# Design review: a nanobody against a Saprospiraceae cytochrome c

The target is a cytochrome c from a Saprospiraceae bacterium, possibly one domain of the full protein. The site consists mostly of loops, with a short stretch of helix, and mixes hydrophobic side chains with several glutamates.

Target sequence: MNKILSFIIVLSLLNSCNYVNYQQGQDLYKTNCATCHMPDGSGVNELYPSLNNLDQNSFNLSEMPCIIRNGLGNELSLIQMSGLEHLSEVEINNIVNYVLNDMNNLSLEFTIQQTEETLKDCSE

Starting nanobody, 117 residues: QVQLQESGGGLVEAGGSLRLSCLGSGLTSGVVVFGWFRQAPGKEREFVASINAESGATNYADSVKGRFTISRDNAKNTVYLQMSSLKPEDTAVYYCAGESLFGSQVWGQGTQVTVSS

Here is the predicted structure of the unmutated complex.
């Protein structure tokens, strides 16, 4: 009885950890992104494009880590976004996976290694 | 691949009007913002106006607010810049641009606008 109950508790804890894959990314999005892009990713018509209507076929989604780190835009850009240079590679990876997979249901998981490699090659 | 072609430039007297057109060809579904830039002789290229491809929301440089209007006709895949109350300082090559969500850009080759005093 106690051994079986202990085994069930341990298995339940492991399953709970698997179900929280995007929690850290969601919290980071709310703290760092939602002021401009809104909590639901809807954006603001004049200034901030929506992030909740991404199309895998229409975008180079692999550039998202560099955009988060360095921002977008110079004097010749139509879209301006300040970079979040204080975020770590892991934090950026969590935001990317939250936006792509929870917010947009794209099923495009980025590994930490993919995010790190992308961040090494960012243009300045 | 998206390609942009401007037309409608020319010579106009101060106080006059012109409408520039920017025809898009190819697949434009990845472009989220269209805009106009201009480059006067001896100056850097500068922002003029933009339009959000989804919402139609517009933005303008302070120097053209109230005089220029950007618009888009989705059926013709064309962006317009209606210029009114033109001044000699509006003389420039005008460039159309499109930009994806992640900052990739496409540019037209430009059209000359000359405003005589």
């Amino acid at each position: 009885m106690n051994k079986i109950l202990s085994f069930i508790i341990v298995l339940s804890l492991l399953n709970s950890c698997n179900y929280v894959n995007y929690q850290q990314g969601q919290d980071l999005y709310k703290t760092n992104c939602a002021t401009c892009h809104m909590p639901d990713g809807s954006g603001v018509n004049e200034l901030y494009p929506s992030l909740n209507n991404l199309d895998q076929n229409s975008f180079n989604l692999s550039e998202m880590p560099c955009i988060i780190r360095n921002g977008l835009g110079n004097e010749l850009s139509l879209i301006q976004m300040s970079g979040l240079e204080h975020l770590s590679e892991v934090e950026i990876n969590n935001i990317v996976n939250y936006v792509l997979n929870d917010m947009n249901n794209l099923s495009l998981e980025f590994t930490i290694q993919q995010t790190e490699e992308t961040l090494k090659d960012c243009s300045e | 691949q998206v390609q942009l072609q401007e037309s409608g430039g020319g010579l106009v007297e101060a106080g006059g009007s012109l409408r520039l057109s920017c025809l898009g060809s190819g697949l434009t579904s990845g472009v989220v913002v269209f805009g106009w830039f201009r480059q006067a002789p001896g100056k850097e290229r500068e922002f003029v106006a933009s339009i959000n491809a989804e919402s139609g929301a517009t933005n303008y440089a302070d120097s053209v607010k109230g005089r220029f209007t950007i618009s888009r006709d989705n059926a013709k895949n064309t962006v317009y810049l209606q210029m009114s109350s033109l001044k000699p300082e509006d003389t420039a090559v005008y460039y159309c641009a499109g930009e994806s969500l992640f900052g990739s850009q496409v540019w037209g080759q430009g059209t000359q606008v000359t405003v005589s005093s």

Numbering runs sequentially along each chain and follows no antibody scheme. All structures and outcomes here are computed predictions, not measurements.

At the start, the binder's Val33, Phe37, Phe47 and Glu99 surround target Leu78. In CDR3, Leu101 lies against target Pro49 and Phe59, and Phe102 reaches target Phe59, Asn60, Leu61, Met64 and Ile67. In CDR2, Ala57 meets target Glu46.

## CDR2 and the surface around target Phe59

With N52G+L101V, the binder is predicted to grip the target better than the starting design. Val101 keeps leucine's contacts with target Pro49 and Phe59. Asn52 has no stable partner, whereas Gly52 grazes target Glu46, which binder Val33 now also meets. Glycine may let CDR2 settle closer, but neither substitution is tested alone. This design becomes the running best.

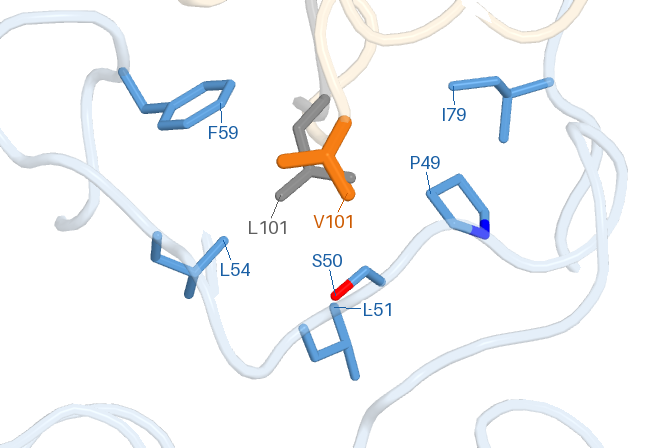
L101V beside target Pro49 and Phe59, with the old side chain gray, the new one orange and target residues blue. These views use one predicted model apiece and draw its polar contacts as dashes; a bond that most other predictions lack is treated as absent in the text.

The V33A+V101M variant looks like neither a better nor a worse binder in the model. The longer Met101 adds target Leu54 to its contacts, while Ala33 keeps target Leu78 but loses Glu46 and Ile79. Binder Val32 picks up Ile79, and Ser55 hydrogen-bonds to Glu46. Gains and losses may cancel, and the running best is unchanged.

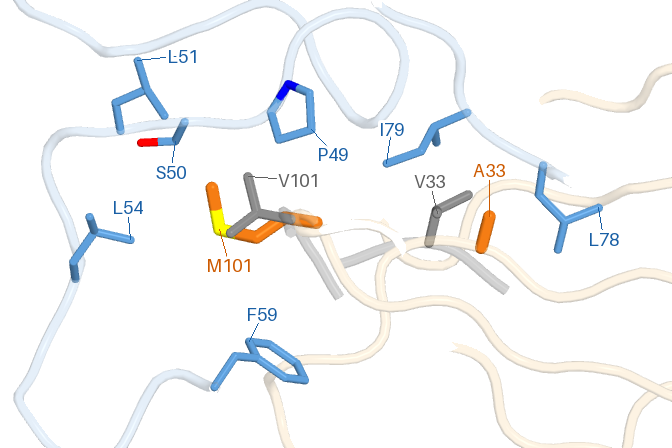
V33A and V101M with target Pro49, Leu54, Phe59, Leu78 and Ile79.

A57I+S104D is predicted to bind more weakly than the running best. Ile57 touches target Asn45, as alanine does. Ser104 lies at the edge of target Glu63, and Asp104 only brushes Phe59 and Asn60. Binder Ser55 even gains a hydrogen bond to target Glu46, so the contacts do not explain the decline. The pair is dropped.

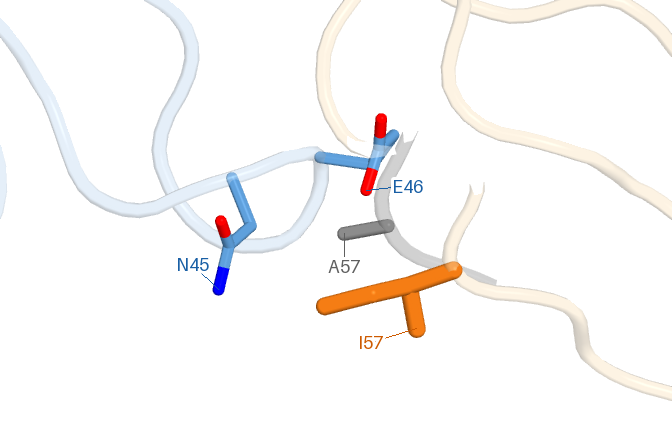
A57I near target Asn45 and Glu46.

With V101M+S104D, predicted affinity stays put. Met101 trades target Phe59 for Leu54. Asp104 now meets Phe59 and hydrogen-bonds to target Asn60, but also approaches the negative charge of Glu63. The backbone of binder residues 53–55 gains hydrogen bonds to target Glu46. These extra bonds bring no net benefit, and neither substitution is kept.

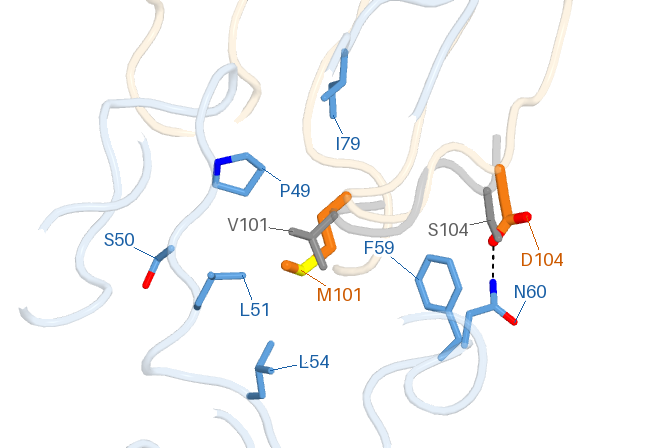
V101M and S104D with target Pro49, Leu54, Phe59 and Asn60.

With G30V+S55G+G56N+S104D, the modelled grip improves. Val30 gives CDR1 a side chain to rest against target Ser58, which glycine only skims. Gly55 loses serine's faint contacts with target Asn45 and Glu46, while Asn56 comes just within reach of Glu46. That glutamate gains a backbone hydrogen bond from binder Glu54 and loses its contact with Val33. Asp104 again sits near target Glu63. The added CDR1 contact and reshaped CDR2 plausibly help, though the credit cannot be divided. The whole set enters the running best.

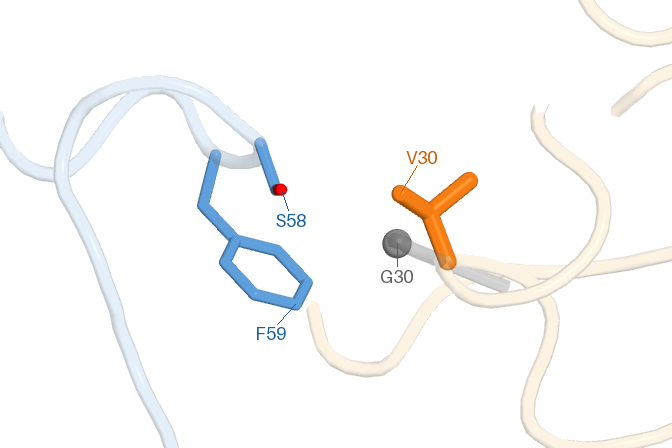
G30V beside target Ser58 and Phe59.

## Target Leu78 and the flanks of CDR3

The G35N+F102Y variant looks like a far worse binder, and the model cannot place it reliably on the target. In the running best, Gly35 lies at the fringe of target Leu78, and Phe102 contacts a largely hydrophobic patch including Phe59, Leu61, Met64 and Ile67. Asparagine may crowd the first position, or tyrosine's hydroxyl may be buried without a partner at the second. Both are discarded.

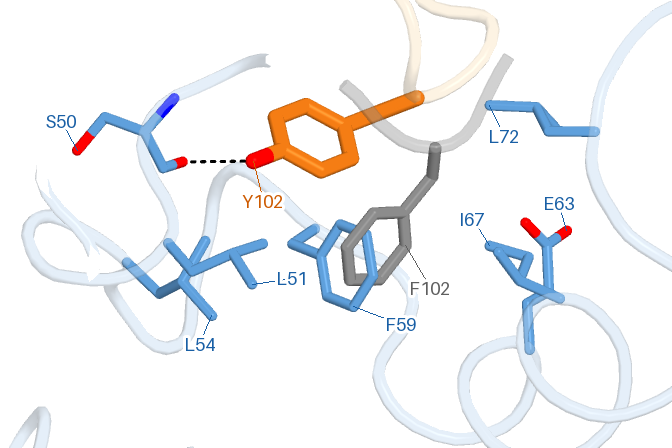
F102Y among target Leu51, Leu54, Phe59, Glu63 and Ile67.

V33A alone is predicted to bind more strongly than the running best. Alanine keeps the contact with target Leu78 and gives up Ile79. A lost contact does not explain a gain, though a smaller side chain may let Leu78 seat more comfortably. The earlier neutral result came with V101M and a Val33 that still reached target Glu46, so context may matter. Ala33 is carried forward.

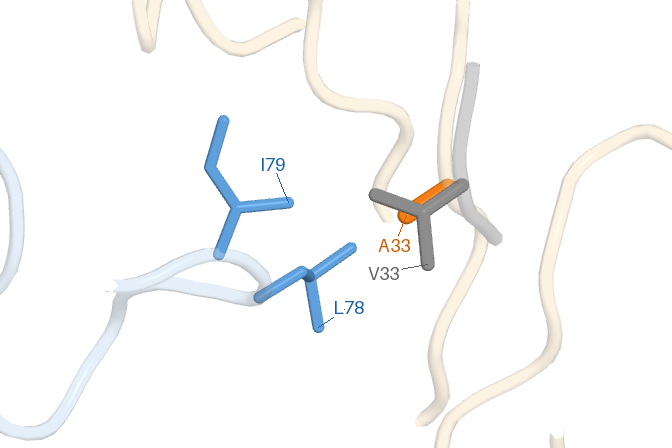
V33A beside target Leu78 and Ile79.

With F34L+G55A+E99Q+G103K, expected affinity falls sharply, and no dependable complex emerges. In the running best, Glu99 lies along target Ser77, Leu78 and Ile79 and hydrogen-bonds to the backbone of the latter two. Glutamine replaces one of its acceptor oxygens with a donor group, which could disrupt that pairing. However, Gly55 also bonds through its backbone to target Glu46, Phe34 borders Leu78, and Gly103 borders Leu72 and Ile79, where lysine may not fit. The cause is unresolved, and none is kept.

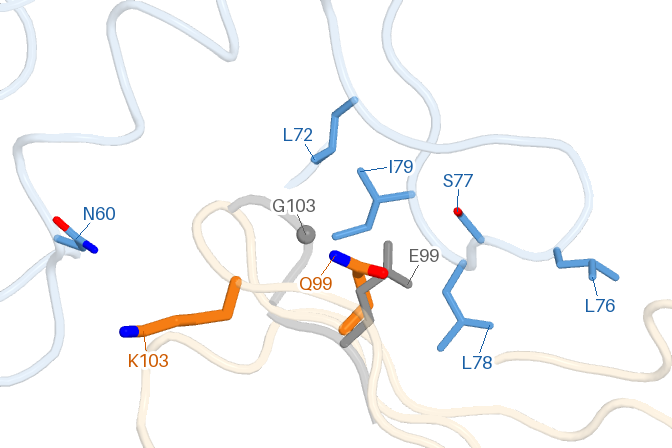
E99Q and G103K with target Leu72, Ser77, Leu78 and Ile79.

With A97W, the predicted grip is far worse, with no trustworthy binding mode. Ala97 makes only glancing contact with target Leu78, but that evidently does not imply room for an indole ring. Tryptophan probably crowds Leu78 or the base of CDR3. Alanine stays.

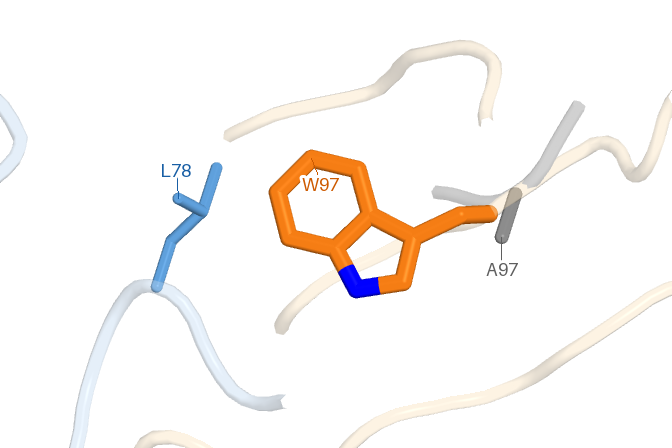
A97W beside target Leu78.

The G98Q variant looks like a worse binder in the model. Glutamine touches target Leu78 as lightly as glycine does, and the losses appear further along CDR3: Val101 leaves target Phe59, and Phe102 leaves Asn60. Asp104 moves away from target Glu63, but this does not compensate. A side chain at 98 probably shifts the loop, so glycine is retained.

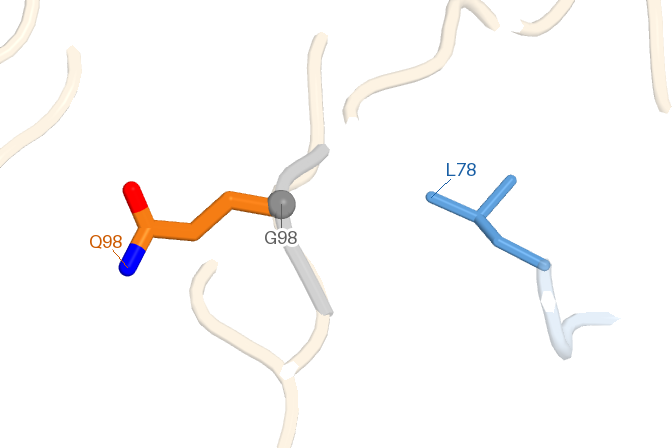
G98Q beside target Leu78.

V30I+A97V+G98L+G103Y is predicted to bind far more weakly, and its position on the target is uncertain. In the running best, Val30 meets target Ser58 and Phe59, Ala97 and Gly98 border Leu78, and Gly103 borders Leu72 and Ile79. Every substitution adds bulk. Crowding around CDR3 would fit the A97W and G98Q results, although no single change can be blamed. The set is dropped.

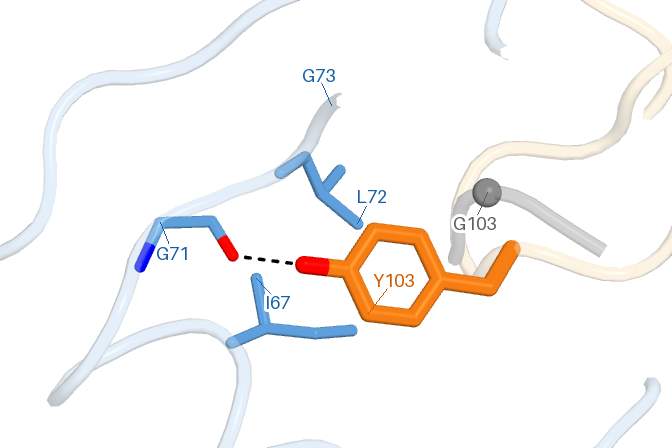
G103Y near target Ile67, Gly71, Leu72 and Gly73.

## The CDR3 tip and the target's Glu46 loop

With S50R+E54I+F102G+D104K, affinity will probably decrease. Several changes look helpful. Binder Arg50 contacts target Leu78 and hydrogen-bonds to its backbone, where serine hardly reaches. Ile54 keeps its contact and backbone bond with target Glu46 without the charge repulsion, and Lys104 removes the repulsion with Glu63 but finds no steady partner. Gly102, however, gives up the ring's close fit against target Leu54, Asn60, Leu61, Met64 and Ile67. Binder Val30 also loses target Phe59, and Phe47 loses Leu78. Lost hydrophobic burial probably outweighs the gains, and the running best stands.

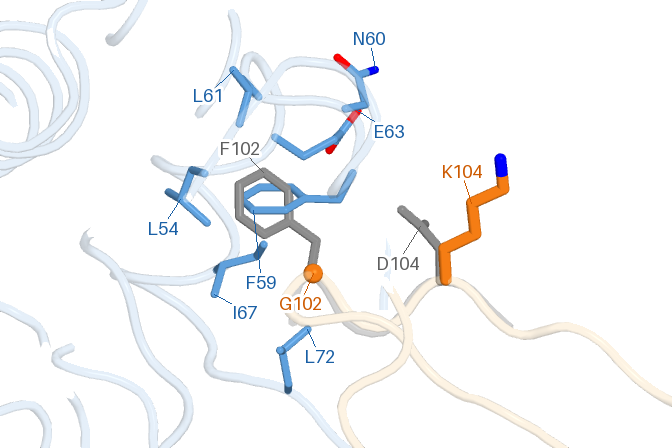
F102G and D104K with target Leu54, Phe59, Leu61, Glu63 and Ile67.

With A53G+V101S, the modelled grip is far worse. Binder position 53 stays marginal to target Glu46, but Gly55 and Asn56 lose their backbone bonds to it. Small, polar Ser101 loses valine's contact with target Phe59 and only grazes Pro49, although Asp104 picks up Phe59. An uncovered hydrophobic patch and a looser CDR2 could both contribute. Neither substitution is kept.

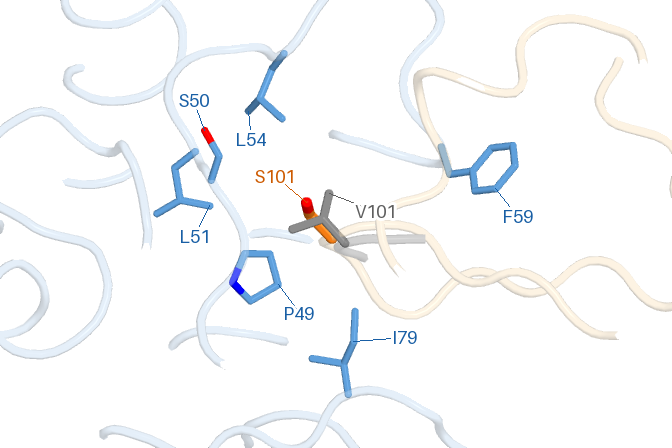
V101S with target Pro49, Leu54, Phe59 and Ile79.

The A57I+V101M variant looks like a better binder in the model. Ile57 keeps alanine's contact and backbone bond with target Glu46 and extends to Leu47, while binder Asn56 also closes against Glu46. Met101 holds target Pro49 and Phe59 and takes over Leu54 from Phe102. Both substitutions appeared earlier in combinations that brought no gain, when position 57 met target Asn45 instead. The altered CDR2 may now put isoleucine within reach of a hydrophobic partner. The pair joins the running best.

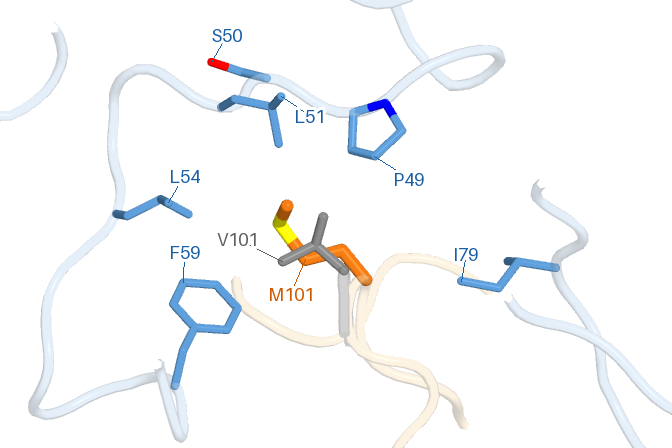
V101M with target Pro49, Leu54 and Phe59.

S50N+G55S is predicted to bind more weakly than the running best. Binder Asn50 adds a hydrogen bond to the backbone of target Leu78. Ser55 keeps glycine's backbone bond to target Glu46 and adds a side-chain bond, and Val32 also reaches Glu46. However, Asn56 and Ile57 lose their backbone bonds to that glutamate, and Asn56 loses its close contact. The new bonds seem a poor exchange for the backbone network, and the pair is dropped.

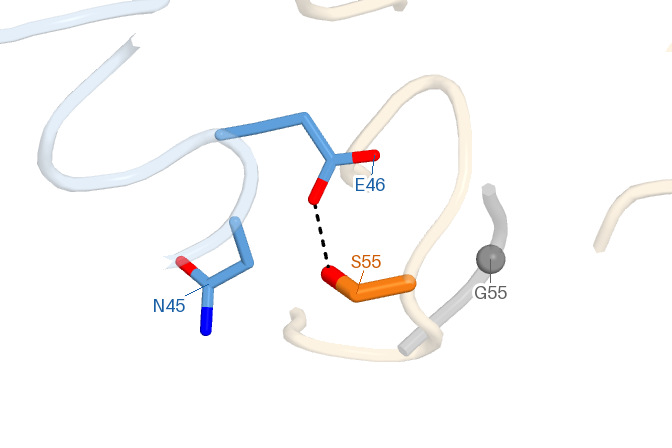
G55S near target Asn45 and Glu46, with the old binder superimposed on the new pose.

## The resulting interface

The best design overall is the one produced by A57I+V101M. It differs from the start by G30V+V33A+N52G+S55G+G56N+A57I+L101M+S104D and is predicted to bind far better, with moderate confidence in the modelled interface.

Final sequence: QVQLQESGGGLVEAGGSLRLSCLGSGLTSVVVAFGWFRQAPGKEREFVASIGAEGNITNYADSVKGRFTISRDNAKNTVYLQMSSLKPEDTAVYYCAGESMFGDQVWGQGTQVTVSS

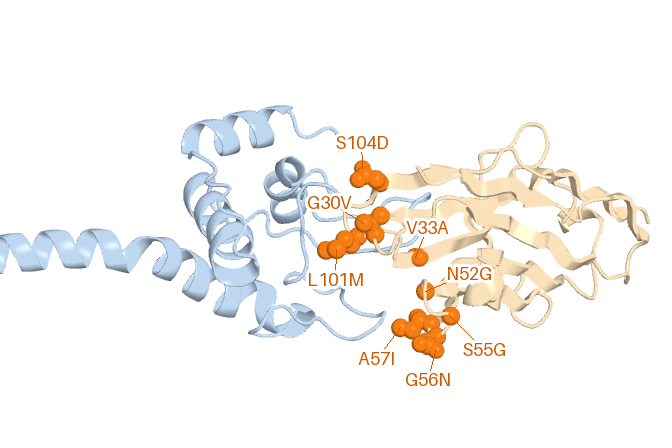
The whole final complex, with the target pale blue, the binder pale orange and side chains that differ from the start as orange spheres.

## What the predictions favor

Around target Leu76, Leu78 and Ile79, the predictions favor a small Ala33 beside Phe37 and Phe47, with Glu99 and Gln105 bonding to the target backbone. Keep Ala97 and Gly98 small, since enlarging either alone lowers predicted binding. Gly35 and Gly103 are also best left alone, though they change only in combinations.

The surface from target Pro49 to Ile67 favors hydrophobic side chains: valine at binder position 30, methionine or valine at 101, and phenylalanine at 102. Designs carrying Ser101, Gly102 or Tyr102 all fare worse, each alongside other substitutions.

At target Glu46, the favored arrangement is backbone hydrogen bonding from binder residues 54–57, in a loop containing Gly52 and Gly55, with Ile57 reaching target Leu47.

The binder's Glu44, Glu54 and Asp104 remain near target Glu75, Glu46 and Glu63, respectively, and no design tests relieving these repulsions in isolation. Avoid improving charge pairing or adding side-chain hydrogen bonds at the expense of hydrophobic contact or the CDR2 backbone network.